# Side-chain swaps in a nanobody against a Daphnia peptidylprolyl isomerase

Target sequence: MKNFFKLPFALLFLLIAVKAQEQQLIIEVLYLPTDCPIKSQNLDILTTDYTGTLENGTVFDSSVGGEPFSFTLGVGEVIKGWDMGLLDMCVTERRKLTIPPSLAYGEQGTSDGVIPPNATIIFDVELLGINRP

Starting nanobody (VHH): EVQLVESGGGVVQPGGSLRLSCVASRIIAILSNMAWYRQTPGNQRDWLATITSDGTTNYADSVKGRFTVSRDNAKNTVYLQMNSLRPEDTALYYCRDISKDYWGQGTLVTVSS

In silico complex, binder last:
């Protein structure tokens, strides 16, 4: 009679899946316009409205009701999750970006503590304009 | 629109020290190749120091040995440590992102007895 207890491969696979999920950028399209003559590409100057929240829903920053934020896409002017998550985007499109710490502020967070260490952060972003130099 | 914020200016006696800081005004913006300048009344802005994103530094002769530029990339912050301050160091101090040609509003340093 054999009395072997084997750890199920499903448990090991579950641990790998959990780790992969924590390091994955998630892009959800909240609104896609029917008319999209150009889409964002690297080196475009994008103008955005956004609201940033922690996983618990705490708002840490928002441009809504104030000055829009402009930056050059794909050159490291912003966190990696933005450079990756705002490609191929139509003017007026809205996206929800769920950004793991490896693509945001990592183990350190921000110096003022607004973003804690190892935080996943969430952005609702509307693309207001594309300026292609 | 202001993209950079300087801080740490103030009044200090000759021979004293100050540390200036430079951060992006938006939390999502990343500092790249950065420089420090200063401006006295009636004069153009003078370059003082440069620091690249990987930490390579260069200095104007007028401040070499007294000023140190440094950065903490984890905190997305650039610093100017100013030692052995003199009355002629009194100026408005600016940081600049060289690649994007962004400037801050400046922080005032006054060196007086």
């Amino acid at each position: 009679m054999k009395n072997f207890f084997k750890l199920p491969f499903a448990l090991l696979f579950l641990l790998i899946a959990v780790k992969a999920q924590e390091q994955q950028l998630i892009i959800e399209v909240l609104y896609l316009p029917t008319d999209c003559p150009i889409k964002s590409q690297n080196l475009d100057i994008l103008t955005t409205d956004y609201t940033g929240t922690l996983e618990n829903g705490t708002v840490f920053d928002s441009s809504v009701g104030g000055e829009p934020f402009s930056f050059t896409l794909g050159v490291g002017e912003v966190i990696k999750g933005w450079d990756m998550g705002l490609l191929d985007m139509c003017v007026t499109e809205r996206r929800k970006l769920t950004i793991p710490p490896s693509l945001a502020y990592g183990e350190q967070g921000t110096s003022d503590g607004v973003i804690p260490p190892n935080a996943t952060i969430i952005f609702d972003v509307e693309l207001l304009g594309i300026n292609r130099p | 629109e202001v993209q950079l914020v300087e801080s740490g200016g103030g009044v200090v006696q000759p021979g004293g020290s100050l540390r200036l800081s430079c951060v992006a005004s938006r939390i999502i913006a990343i500092l790249s190749n950065m420089a420090w300048y200063r401006q006295t009344p009636g004069n153009q802005r003078d370059w003082l120091a440069t620091i690249t994103s990987d930490g390579t530094t260069n200095y104007a002769d007028s401040v070499k040995g007294r000023f140190t530029v440094s950065r903490d990339n984890a905190k997305n912050t650039v610093y100017l440590q100013m030692n052995s301050l003199r009355p002629e160091d009194t100026a408005l101090y600016y940081c600049r992102d060289i690649s994007k040609d962004y400037w801050g509003q400046g922080t005032l340093v006054t060196v007086s007895s």

The site on this Daphnia peptidylprolyl isomerase was a hydrophobic pocket lined by Tyr50, Phe60, Phe69, Trp82 and Phe123 and bordered by loops bearing Glu77, Val78, Ile79, Tyr105 and Ile115. The starting nanobody engaged it mainly through CDR1 residues 26 to 30. Both chains are numbered sequentially, without an antibody numbering scheme.

Every structure, and every gain, loss or tie described here, was computed rather than measured. Each mutant was made from and compared with the best design so far, called the reference. All swaps are in the nanobody.

## 1. R26L and I30T

Swapping in R26L and I30T gave a much poorer predicted binder than the starting design. The mutant could not be placed reliably on the target. Arg26 had formed a salt bridge with the target's Asp61 and a hydrogen bond to the Glu67 backbone, neither of which a leucine side chain can make. Ile30 had rested against the target's Glu77, Val78 and Ile79, where threonine would offer less nonpolar surface. Either swap could have been responsible.

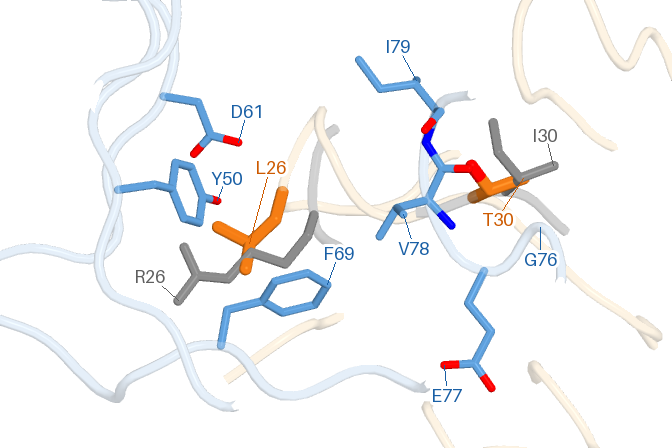
R26L and I30T with target residues including Asp61, Phe69 and Val78, showing old side chains in gray, new ones in orange and the target in blue. Only one of the repeated predictions is pictured each time, with dashes for its possible hydrogen bonds; only those that persist from model to model count as bonds in the text.

## 2. I27V and I30L

The I27V and I30L mutant was a far better predicted binder and became the reference. Val27 kept contact with the target's Phe60 and Ile115, gave up Asp61 and Thr110, and settled against Tyr105. Leu30 retained all of isoleucine's partners, including the backbone hydrogen bond with Glu77. The nanobody's Arg26 and Asn76 gained hydrogen bonds to Tyr50 and Tyr105, respectively, although Arg26 lost its bond to Glu67 and Ile28 its bond to Tyr105. The loop may have seated more favorably, but the two swaps shared the credit.

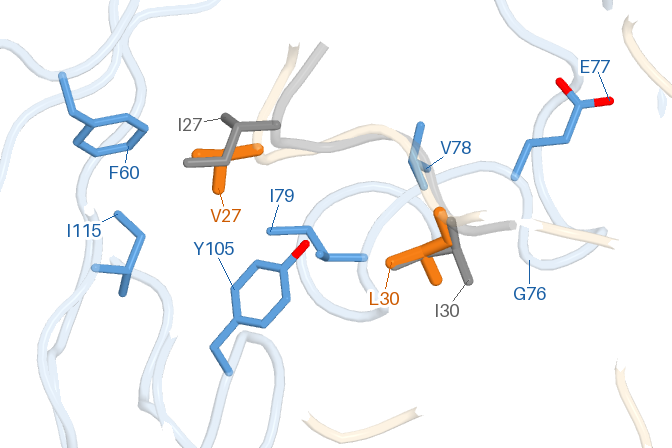
I27V and I30L with the target's Phe60, Val78, Ile79, Tyr105 and Ile115.

## 3. R26E and V27T

R26E with V27T produced a much poorer predicted binder, whose position on the target was uncertain. Glutamate reversed the charge that had paired with the target's Asp61, probably turning attraction into repulsion. Threonine resembles valine in shape, but would bring a hydroxyl group into the nonpolar surroundings of Phe60 and Ile115.

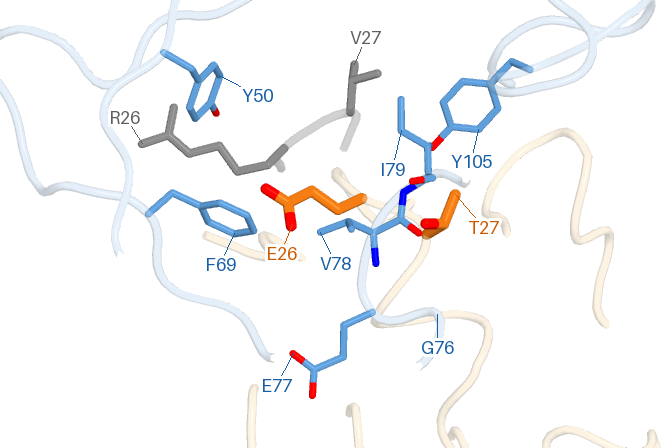
R26E and V27T laid onto the earlier design's pose, with the target's Tyr50, Phe69 and Tyr105.

## 4. I28L and L30I

Exchanging isomers through I28L and L30I made a far poorer predicted binder. Leu28 stayed in the aromatic pocket, trading side-chain contact with the target's Ile79 for Val78 and adding a backbone hydrogen bond to Tyr105. Ile30 kept the same partners as leucine, while the nanobody's Val27 lost its packing against Tyr105. Such modest changes did not readily explain so large a drop, though the position of each side-chain branch may have mattered.

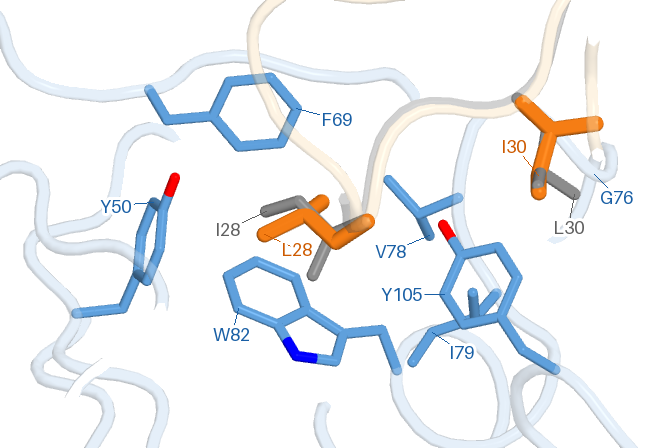
I28L and L30I with the target's Tyr50, Phe69, Val78, Ile79 and Trp82.

## 5. I28M

I28M alone yielded a better predicted binder, which was carried forward as the reference. Like isoleucine, Met28 touched the target's Tyr50, Phe69, Ile79, Trp82 and Phe123 and hydrogen-bonded backbone to backbone with Ile79. Methionine is unbranched and flexible, and its sulfur interacts well with aromatic rings, so it plausibly fitted the same pocket more comfortably. The gain came even though the nanobody's Arg26 lost its Asp61 salt bridge, while recovering contacts with Glu67 and Phe69.

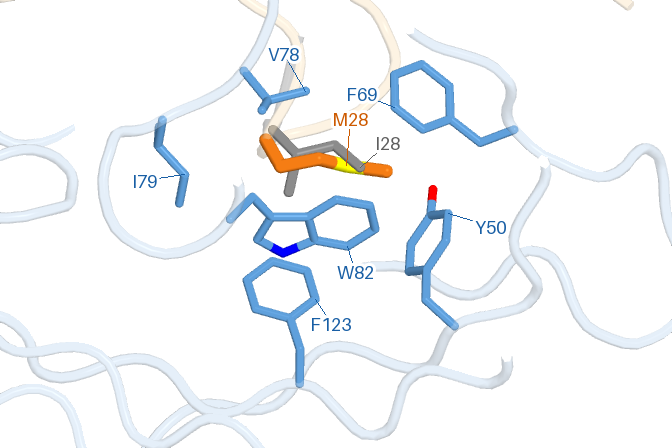
I28M with the target's Tyr50, Phe69, Ile79, Trp82 and Phe123.

## 6. L30V

With the single swap L30V, the nanobody became a much poorer predicted binder. Val30 still met the target's Glu77, Val78 and Ile79 and kept the backbone hydrogen bond, so no missing partner accounted for the result. Valine is shorter than leucine and branches next to the backbone, which may have loosened the packing or strained the loop.

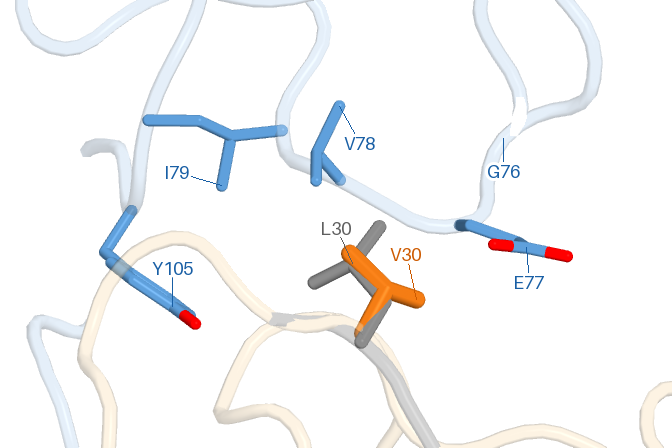
L30V with the target's Glu77, Val78 and Ile79.

## 7. M28I and L30F

A far poorer predicted binder resulted from M28I and L30F, and no dependable complex emerged. The first swap undid the gain from methionine in the pocket. The second put a rigid ring where leucine had lain along the target's Glu77 to Ile79. Since Ile28 had been compatible with a well-defined complex before, suspicion fell more on Phe30.

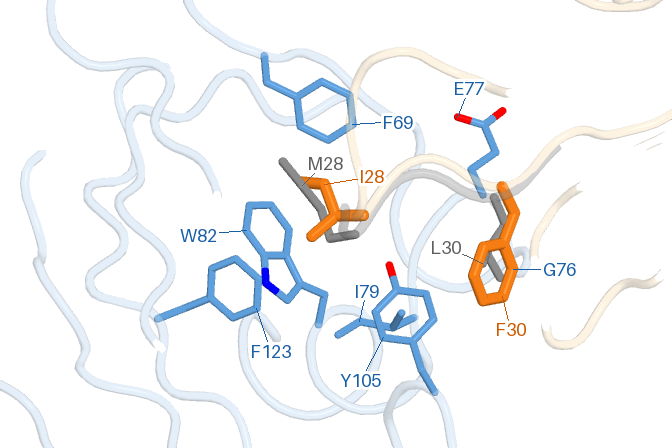
M28I and L30F with the target's Phe69, Glu77, Ile79, Trp82 and Phe123.

## 8. R26M and L30F

The mutant carrying R26M and L30F was a much poorer predicted binder. Its binding geometry remained unresolved. Methionine preserves much of arginine's reach, but could not be expected to replace its hydrogen bonds to the target's Tyr50 and Glu67 backbone. With Phe30 also present, the cost of either swap was unknown.

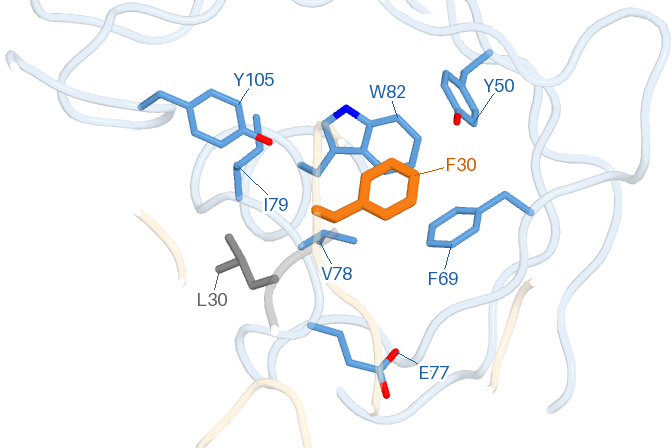
L30F with the target's Glu77, Val78 and Ile79.

## 9. V27L and M28W

Together, V27L and M28W made the design a far poorer predicted binder. The modelling gave no trustworthy placement. Val27 had sat among the target's Phe60, Tyr105 and Ile115, and Met28 in the adjacent aromatic pocket. Both swaps added bulk, tryptophan especially, so crowding was a reasonable but unconfirmed explanation.

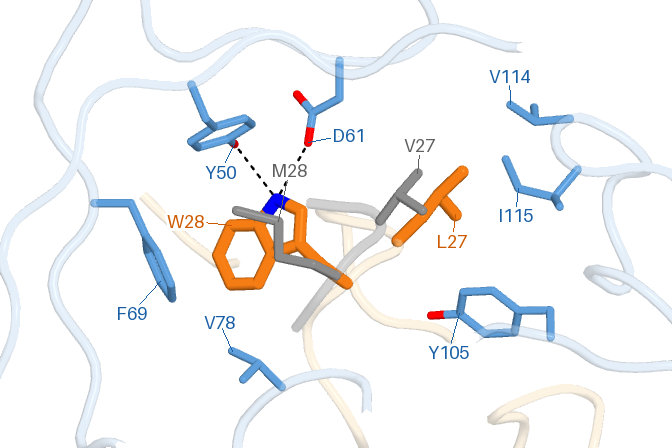
V27L and M28W with the target's Tyr50, Phe69, Tyr105 and Ile115.

## 10. L30F and Y102L

Pairing L30F with the CDR3 swap Y102L gave a much poorer predicted binder. Phe30 kept the backbone hydrogen bond with the target's Glu77, but its packing shrank to Val78 alone. Tyr102 had only grazed the target's Ser70, and Leu102 made no lasting contact. The lost packing suggested that a ring fitted poorly at position 30, although an indirect effect of Y102L could not be excluded.

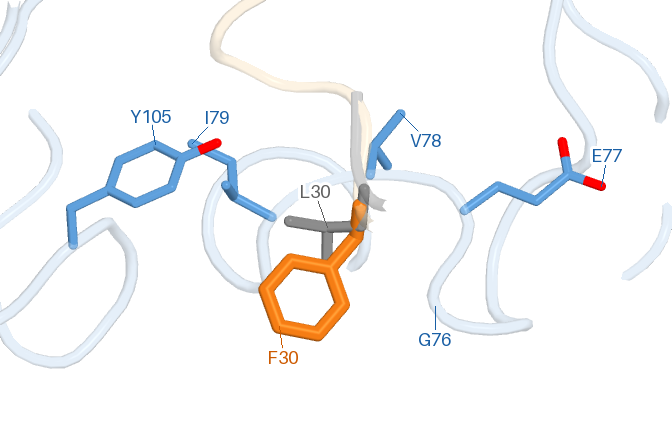
L30F with the target's Gly76, Glu77, Val78 and Ile79.

## 11. A29Y and M34V

Combining A29Y and M34V gave a better predicted binder, and this mutant became the reference. Tyr29 lay against the target's Phe69, as alanine had, but offered a broader, aromatic surface. Position 34 had no persistent target contact before or after, so any effect there was presumably indirect. The nanobody's Val2 also gained contact with Phe69, and Met28 with Val78. Neither swap was tested alone.

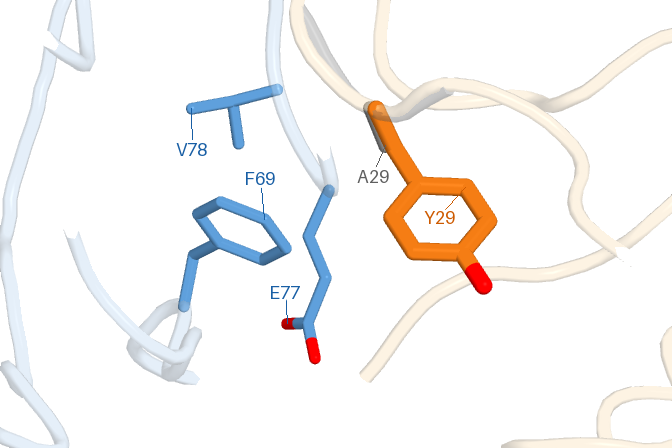
A29Y with the target's Phe69, Glu77 and Val78.

## 12. M28L and Y29Q

Introducing M28L and Y29Q left a far poorer predicted binder. Leu28 reached the pocket's aromatic residues but, as in mutant 4, lacked side-chain contact with the target's Ile79. Gln29 still touched Phe69, though with a polar amide in place of a ring, and the nanobody's Val2 lost that partner. Weaker packing at either position could have contributed.

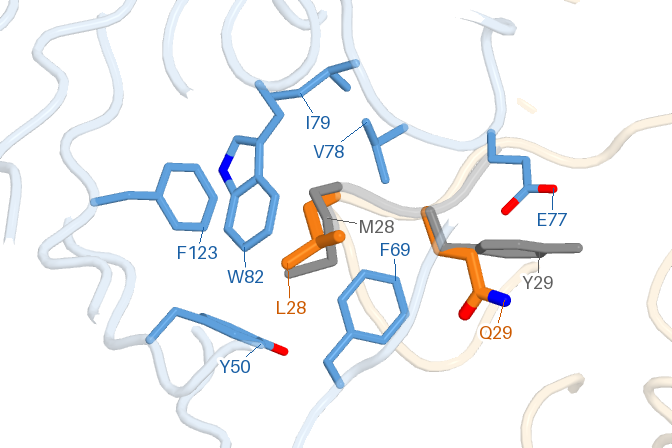
M28L and Y29Q with the target's Tyr50, Phe69, Ile79, Trp82 and Phe123.

## 13. R26M and M28I

The R26M and M28I mutant emerged as a much poorer predicted binder. Met26 leaned on the target's Tyr50 and Phe69, but arginine's salt bridge with Asp61 and its hydrogen bonds to Tyr50 and the Ser62 and Glu67 backbones were gone. Nonpolar contact was apparently no substitute for that network. Ile28 also lost its packing against Ile79, and reversed a swap that had helped on its own.

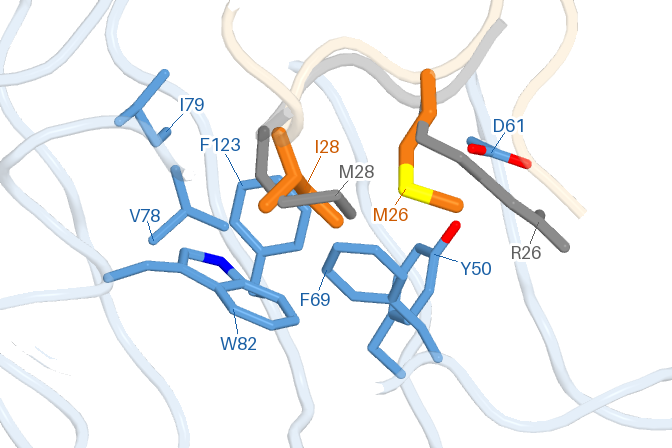
R26M and M28I with the target's Tyr50, Asp61, Phe69, Ile79 and Trp82.

## 14. M28I and Y29I

M28I accompanied by Y29I produced a far poorer predicted binder. Ile28 no longer had side-chain contact with the target's Val78 or Ile79, while Ile29 remained against Phe69. Elsewhere in the nanobody, Val2 lost Phe69, Arg26 lost its Glu67 hydrogen bond, and Lys75 lost Ser111. Adjacent residues that both branch near the backbone may have shifted the loop.

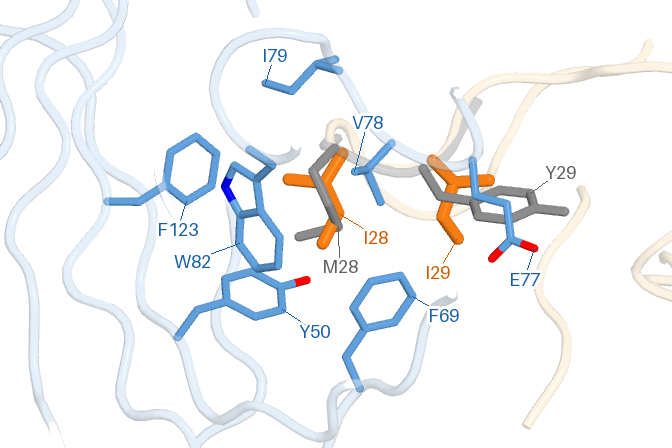
M28I and Y29I with the target's Phe69, Val78, Ile79 and Trp82.

## 15. V27I

V27I gave a comparable predicted binder, and the reference kept valine. Ile27 met the same target residues, Phe60, Tyr105 and Ile115, and added a backbone hydrogen bond to Asp61 without evident benefit. This tolerance hinted that I30L had supplied the gain in mutant 2, although the surrounding sequence had since changed.

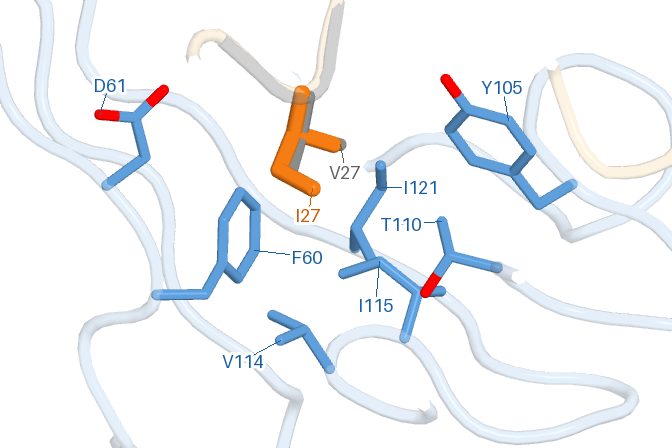
V27I with the target's Phe60, Asp61, Tyr105 and Ile115.

## Final design and what the target favors

The best design overall was mutant 11: EVQLVESGGGVVQPGGSLRLSCVASRVMYLLSNVAWYRQTPGNQRDWLATITSDGTTNYADSVKGRFTVSRDNAKNTVYLQMNSLRPEDTALYYCRDISKDYWGQGTLVTVSS

It carried I27V, I28M, A29Y, I30L and M34V and was a far better predicted binder than the start, with a confidently modelled interface.

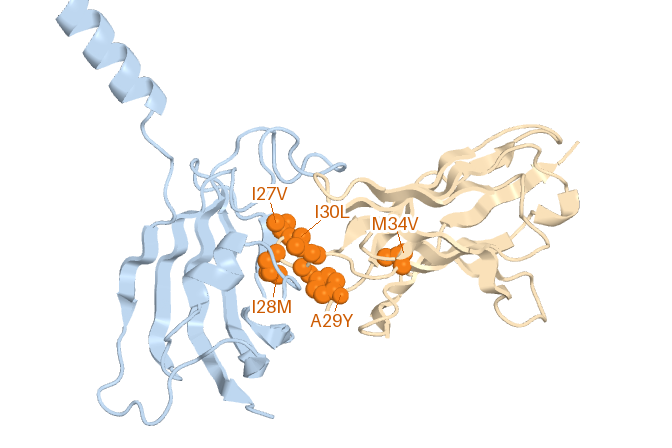
The final complex, with the target in pale blue, the nanobody in pale orange and side chains that differ from the start as orange spheres.

CDR1 carried the interface, supported by framework contacts from the nanobody's Val2 and residues 74 to 77, and by a salt bridge from its Lys100 to the target's Glu77. The predictions favored arginine at position 26, bonding to Tyr50, Asp61 and nearby backbone, and valine or isoleucine at 27, against Phe60, Tyr105 and Ile115. They favored flexible methionine at 28 in the aromatic pocket and leucine at 30 along Glu77 to Ile79, both held by backbone hydrogen bonds. Tyrosine at 29 beside Phe69 was preferred, though only tested together with Val34.

The predictions argued against valine at position 30 and ranked isoleucine below methionine at 28. On the weaker evidence of paired swaps, they also disfavored removing the positive charge at 26, threonine or leucine at 27, leucine or tryptophan at 28, glutamine or isoleucine at 29, and threonine, isoleucine or phenylalanine at 30. Hydrophobicity alone did not appear sufficient, since side chains of different shape often touched the same residues with very different predicted outcomes.